Mutating an antibody Fv against a YcgL domain protein

The target was the YcgL domain-containing protein soil367_10130 from Gammaproteobacteria: MAERAFISIYRSSRREGMYLYMKRGVSFDELPEALRQQFGKPAHAMDLVLTPDRKLARVDAAKVLDSVADKGFFLQMPPQPEANFPNTNPYIQSPETGAGS

The starting binder was an antibody Fv: VH: QVQLVQSGAEVKKPGASVKVSCKASGYTIDDDEINWVRQAPGQGLEWMGEILAYNGKSYYDEKFQGRVTMTRDTSISTAYMELSRLRSDDTAVYYCARFPTSESSREDYWGQGTTVTVSS VL: DIQMTQSPSFLSASVGDRVTITCRASQSVYEGLAWYQQKPEKAPKRLIYKASTLDSGVPSRFSGSGSGTEFTLTISSLQPEDFATYYCQQFLDTPVTFGQGTKLEIK

Folding the sequences together gives this model.
Amino acid sequence: MAERAFISIYRSSRREGMYLYMKRGVSFDELPEALRQQFGKPAHAMDLVLTPDRKLARVDAAKVLDSVADKGFFLQMPPQPEANFPNTNPYIQSPETGAGS
Amino acid sequence: QVQLVQSGAEVKKPGASVKVSCKASGYTIDDDEINWVRQAPGQGLEWMGEILAYNGKSYYDEKFQGRVTMTRDTSISTAYMELSRLRSDDTAVYYCARFPTSESSREDYWGQGTTVTVSS
Amino acid sequence: DIQMTQSPSFLSASVGDRVTITCRASQSVYEGLAWYQQKPEKAPKRLIYKASTLDSGVPSRFSGSGSGTEFTLTISSLQPEDFATYYCQQFLDTPVTFGQGTKLEIK
Repeated sequence: MAERAFISIYRSSRREGMYLYMKRGVSFDELPEALRQQFGKPAHAMDLVLTPDRKLARVDAAKVLDSVADKGFFLQMPPQPEANFPNTNPYIQSPETGAGS
Repeated sequence: QVQLVQSGAEVKKPGASVKVSCKASGYTIDDDEINWVRQAPGQGLEWMGEILAYNGKSYYDEKFQGRVTMTRDTSISTAYMELSRLRSDDTAVYYCARFPTSESSREDYWGQGTTVTVSS
Repeated sequence: DIQMTQSPSFLSASVGDRVTITCRASQSVYEGLAWYQQKPEKAPKRLIYKASTLDSGVPSRFSGSGSGTEFTLTISSLQPEDFATYYCQQFLDTPVTFGQGTKLEIK
């Protein structure tokens, strides 16, 4: 697990509650096309230095650090509304990574 | 604008310690890192370590482990680097610096440098 | 650690020449690379941010290119004030690492 990372956080222009955490040195244009289309134009929200023990509102800092170490980014999905699906867990609390790698 | 101002030049004897200060003005260092880089005469740039402003945790290059201490005082926006058990090959200019972030609007900042001379 | 290797270490050129300096990273740094100019007895000054973005106030004769492991700094028409040492820096990960430098002398 990475000990720290410098992160920029962006809000999605297309999906309220969707956030993108990007490691310094990584550009939005380098991200997978499917993610970029889903996210829309990024709006910069804040910069911070992230350590595993830093408290974030809706996501575990260690999870973000692992994702940015692996892929250079972490995609936080908006909270899912309650849904009744035949074969899946309808209540997913954890953010999904941008699977478009 | 943002500026990093370092303490003045120092002359030290082998075995002594030196503490260099780096005061930030024009911004808050709460969500920033301060890096320390040195340059011996005629040599390249050598990263020594960094301190995270928000929690005060420091990370050092292994060459300096056990001899360097980096601290900060966020109430006065100042970072410090202390190097102990000085040797003549510690003679260098010491810089504090903020390096590039992922957001292109942030400027890169270097202190003016602090010359430390270690001689008998 | 990510090691940065510059070439050449030393370069002599005439005013008006096109100059190219290269930098290789031991592993991908994405676009997390900057170029610095350092004149004698001065702190380094950043020229290029994120591989190719020219810093404010830097003359347009400077340009950067590359991503991943190979990067290039180009001076399209060398001027007398460009006498300096140039460093690449990866800032993707810590320890932050620099190339060994390229000393550019004007003939």

The site covered the target's strand residues F6, Y10, R11, K23 and H44 to L50, the loops around R4, R24 and R54, and E30 in a helix. Binder residues are labelled heavy or light and numbered sequentially along each chain. All structures and binding effects were computed, not measured. Each design was made from and compared with the reference, the best design so far, initially the starting Fv.

Heavy Y59Q was predicted to weaken binding greatly. In CDR-H2, the tyrosine had rested against target E3 and R4. The mutant could not be placed reliably, but glutamine probably lacked the broad surface that the ring offered those long side chains.

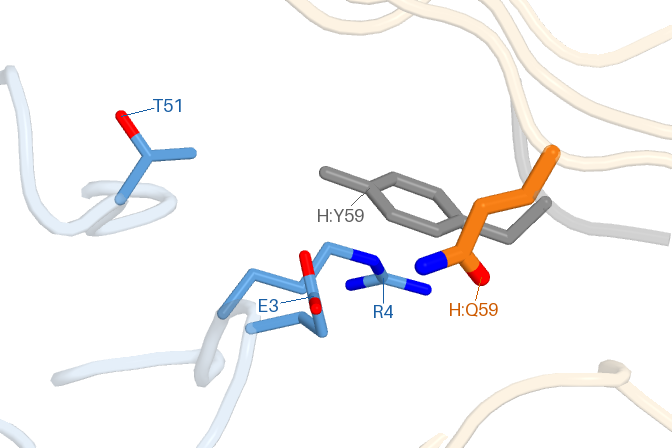
Heavy Y59Q near target E3, R4 and T51, with the old side chain gray, the new one orange and target residues blue. Dashes in these pictures mark polar contacts in a single prediction; the text follows the consensus of the predictions, so the two can differ.

The predicted effect of heavy E103K + light K50H on binding was negative. Heavy E103 in CDR-H3 had hydrogen-bonded to target Y10 and touched H44, while light K50 in CDR-L2 had bonded to the backbone of target V26. With no dependable structure for the mutant, the charge reversal and the loss of the long lysine were both possible causes.

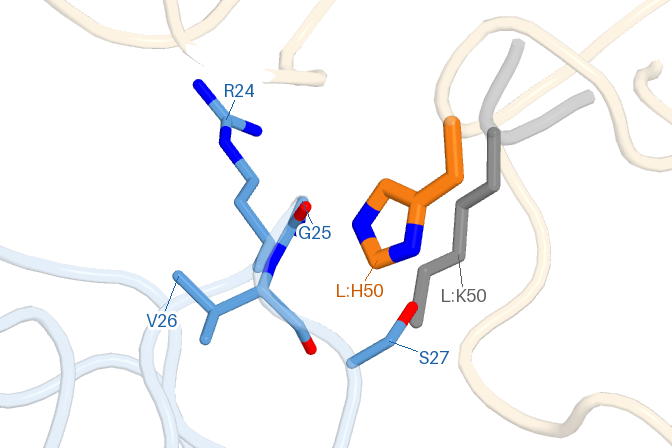
Light K50H, overlaid on the reference pose, beside target R24 to S27.

Heavy E33D + light F91D pushed computed binding sharply downward. Both original residues had held target R24: heavy E33 in CDR-H1 through a salt bridge, and light F91 in CDR-L3 through packing and a backbone hydrogen bond. The new arrangement was uncertain, but negative charge alone seemed insufficient to hold this arginine.

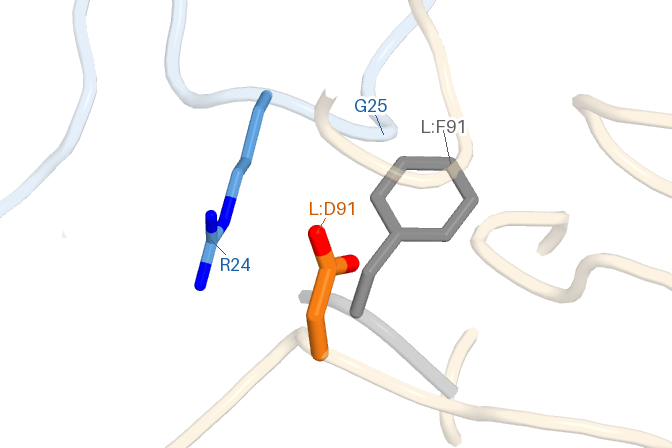
Light F91D from the double mutant, overlaid on the reference pose, with target R24 and G25.

Checked in silico, light F91D alone looked like a large downgrade. It too gave no reliable pose. Replacing the ring against target R24 and G25 with a small, charged group was thus damaging by itself, which left the effect of heavy E33D unknown.

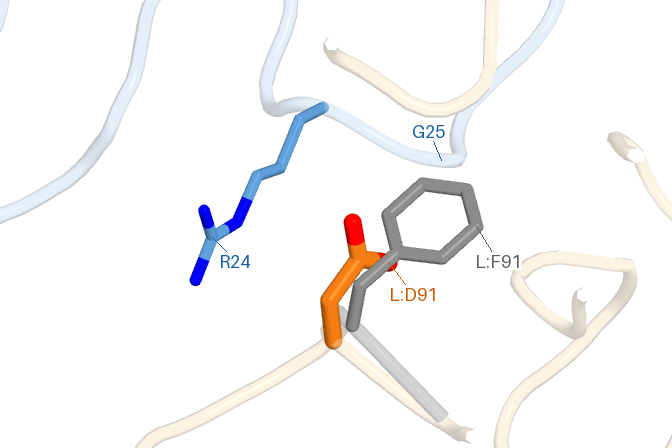
Light F91D alone, overlaid on the reference pose, with target R24 and G25.

Heavy L52W greatly weakened predicted binding. This CDR-H2 leucine had made a hydrophobic contact with target V49. Tryptophan may have been too bulky for the space, though no trustworthy structure emerged to show it.

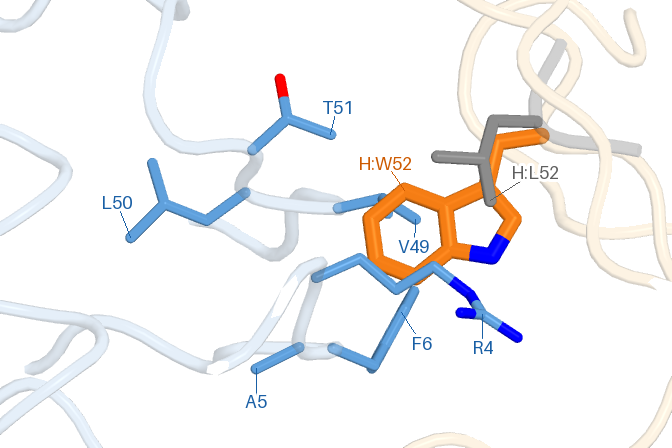
Heavy L52W, overlaid on the reference pose, near target R4, F6 and V49.

The computed effect of light F91I was negative. Isoleucine kept the position hydrophobic, yet the binding mode became uncertain. A branched side chain was probably a poor substitute for a flat ring against target R24.

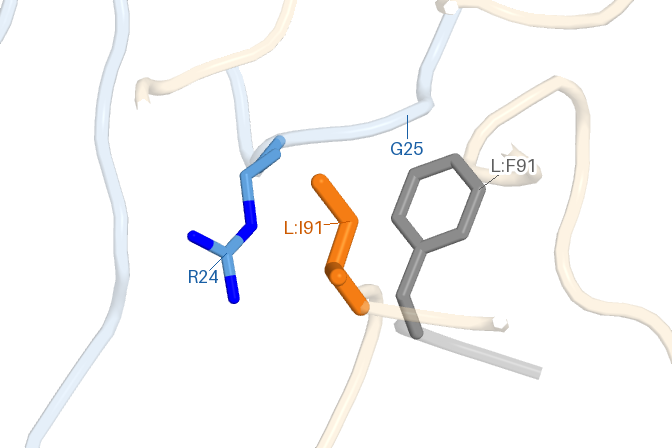
Light F91I beside target R24 and G25.

Heavy E33Y drove predicted binding far downward. It replaced the acid paired with target R24 by a large, neutral ring. Either lost charge or crowding could have been responsible, and the complex was too uncertain to distinguish them.

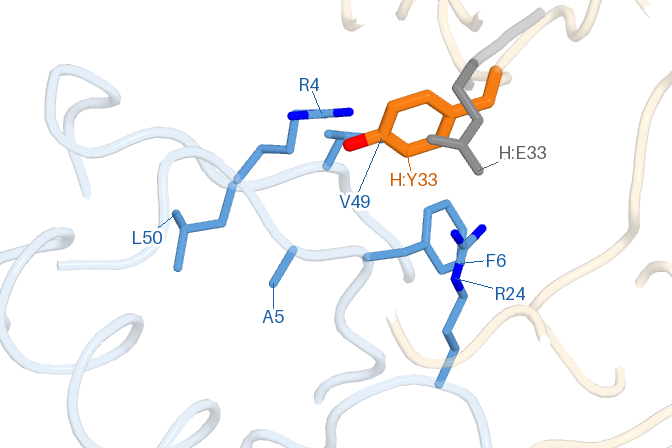
Heavy E33Y, overlaid on the reference pose, near target F6, R24 and V49.

Evaluated in silico, heavy T101Y looked like an upgrade. The CDR-H3 threonine had only grazed target R24, whereas tyrosine lay against target F6 and D47. The larger side chain apparently filled unused space over the strands. This design became the reference.

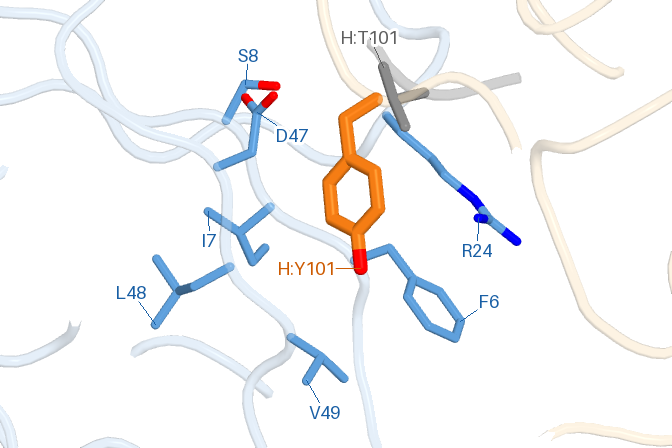
Heavy T101Y among target F6, R24, D47 and V49.

Heavy E103Q was predicted to weaken binding. In the new reference, the glutamate hardly reached target Y10, and glutamine made fuller contact with it. Elsewhere, however, heavy E33 lost its salt bridge to target R24 and light E31 its hydrogen bond to target S27. These losses, or the missing charge, may have outweighed the local gain.

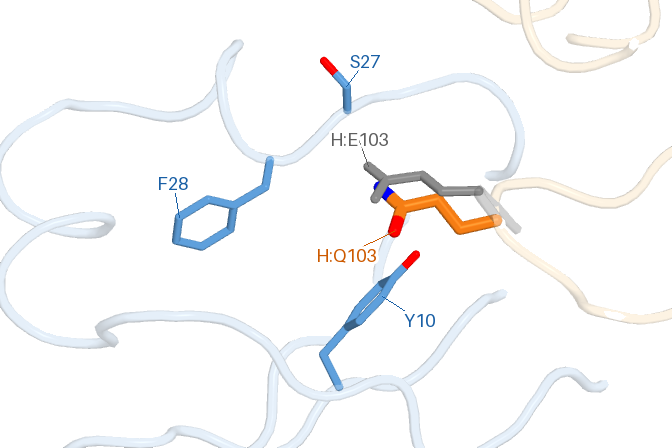
Heavy E103Q with target Y10, S27 and F28.

The modelled effect of light E31N + light V96E was negative. In CDR-L1, asparagine kept the hydrogen bonds to target G25 and S27 while removing a like charge near target E30. In CDR-L3, the valine had only brushed target R24, and glutamate formed salt bridges with both R4 and R24. Meanwhile, heavy E33 lost its bridge to target R24 and light T94 its hydrogen bond to target R4. The new acid may have displaced existing partners, although neither mutation was tested alone.

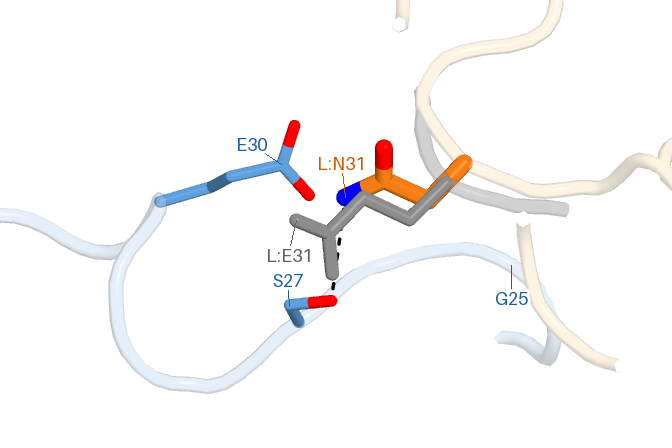
Light E31N with target G25, S27 and E30.

Heavy E33L + heavy Y54F sent computed binding steeply downward. Heavy E33 had touched target F6 and paired with R24, while heavy Y54 in CDR-H2 had hydrogen-bonded to target T51 and leaned on R54. Both mutations removed polar groups, but no credible pose resulted and their contributions could not be separated.

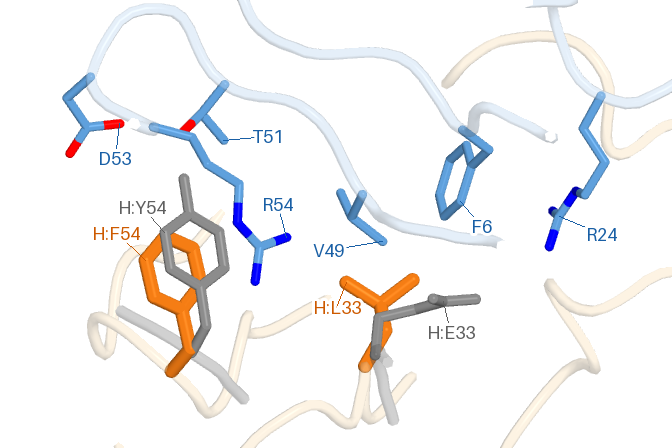
Heavy E33L + heavy Y54F near target F6, R24, T51 and R54.

Checked in silico, light E31Q looked like a wash. Glutamine kept the backbone hydrogen bond to target G25 and lay against E30 without a like charge, but the bond to target S27 disappeared. The changes may have cancelled out, and the reference stayed as it was.

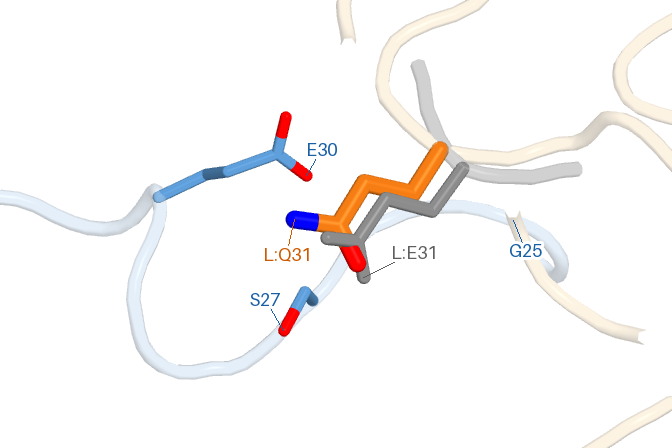
Light E31Q with target G25, S27 and E30.

Heavy D31S + heavy P100L greatly strengthened predicted binding. In CDR-H1, the aspartate's salt bridge to target R54 gave way to a hydrogen bond from the serine backbone. In CDR-H3, proline had scarcely met target R24, whereas leucine settled against target D47 and V49.

The Fv also shifted. Heavy Y54 gained a hydrogen bond to the target T51 backbone, and heavy Y101 reached target H44. Heavy E33 left target F6 and R24 for V49, and light E31 lost its bond to target S27. A closer fit along the strand plausibly repaid those losses, though neither mutation could be credited alone. Both joined heavy T101Y in the reference.

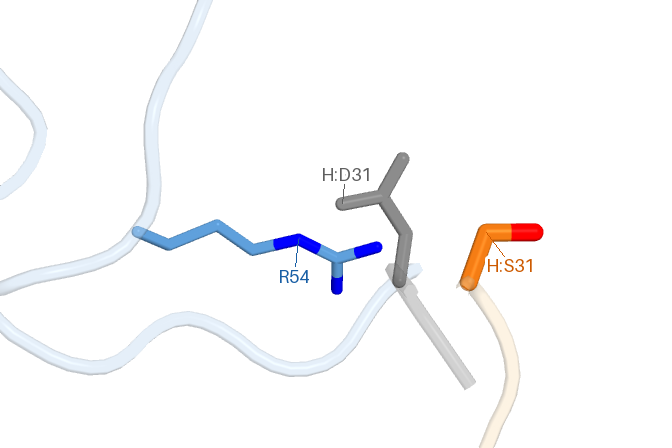
Heavy D31S beside target R54, with the previous binder overlaid on the new pose.

The predicted effect of heavy S31R was strongly negative. Arginine lost the backbone bond to target R54 and only skimmed M46. Contacts from heavy Y54 to the target T51 backbone, heavy L100 to target D47 and heavy Y101 to target H44 also vanished, while heavy Y101 and light T94 picked up target R24 and R4, respectively. A long, positive side chain near target R54 probably disturbed the fit.

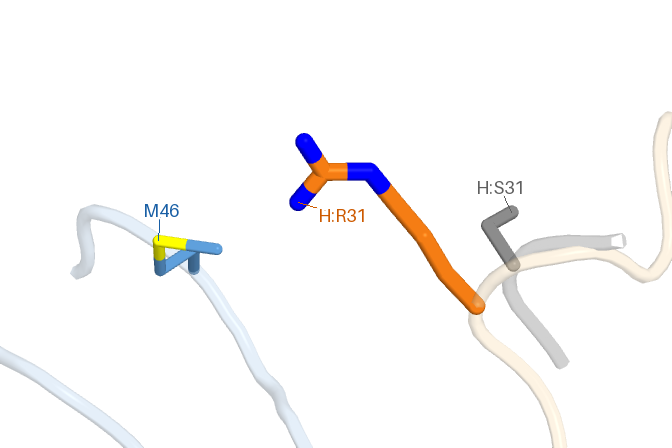
Heavy S31R near target M46, with the previous binder overlaid on the new pose.

Light F91Y pushed modelled binding far downward. Tyrosine kept both the packing and the backbone bond to target R24, so local contacts did not explain the result. Farther away, heavy S31 lost target R54, heavy E33 moved from target V49 to F6, and heavy Y54 traded its bond to the target T51 backbone for packing. The added hydroxyl may have altered how the Fv sat.

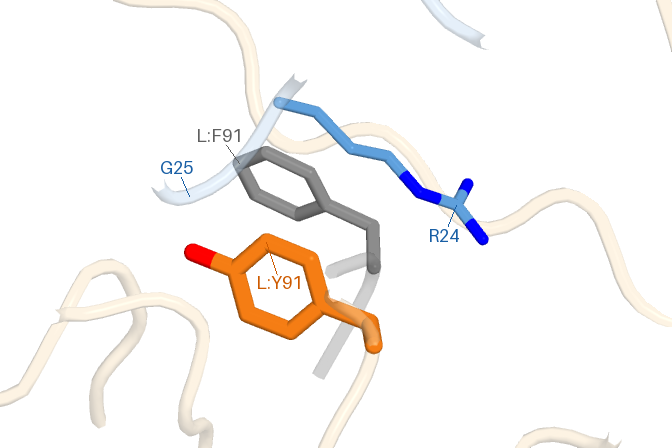
Light F91Y beside target R24 and G25.

The best design overall carried heavy D31S + heavy P100L + heavy T101Y and was predicted to bind far better than the start, with a confidently modelled interface: VH: QVQLVQSGAEVKKPGASVKVSCKASGYTIDSDEINWVRQAPGQGLEWMGEILAYNGKSYYDEKFQGRVTMTRDTSISTAYMELSRLRSDDTAVYYCARFLYSESSREDYWGQGTTVTVSS VL: DIQMTQSPSFLSASVGDRVTITCRASQSVYEGLAWYQQKPEKAPKRLIYKASTLDSGVPSRFSGSGSGTEFTLTISSLQPEDFATYYCQQFLDTPVTFGQGTKLEIK

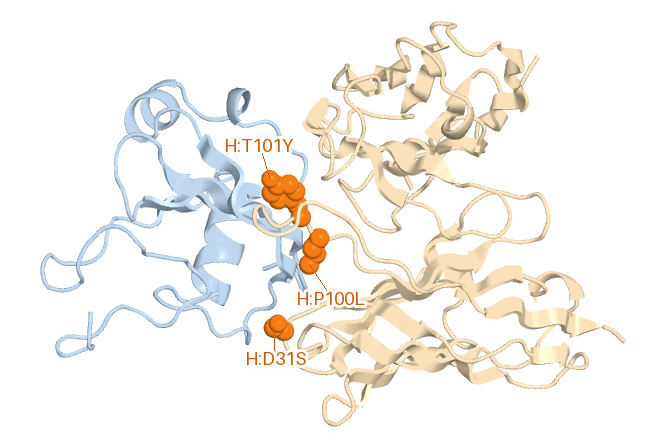
The final complex, with the target pale blue, the binder pale orange and the mutated side chains as orange spheres.

For this target, the predictions favored a CDR-H3 fitted along the strand from target H44 to V49. That meant tyrosine at heavy 101 and leucine at heavy 100, the latter together with a small serine at heavy 31 beside target R54. In the final model, heavy Y101 and E103 made backbone hydrogen bonds to target D47 and A45, respectively, and the acid of heavy E103 paired with target R11.

Around this core, the predictions favored keeping phenylalanine at light 91 against target R24, leucine at heavy 52 against target V49, and tyrosine at heavy 59 against target E3 and R4. Glutamate remained the preferred residue at heavy 33, although its salt bridge was absent from the final model. Bridges from heavy E50 to target R4 and light D93 to target K23 persisted but were never tested, and light 31 tolerated glutamine.

The predictions argued against large rings at heavy 33 and 52, arginine at heavy 31, loss of the acid at heavy 103, and every replacement tried at light 91. Added salt bridges did not guarantee better predicted binding, whereas both improvements came with added packing on the target's strands.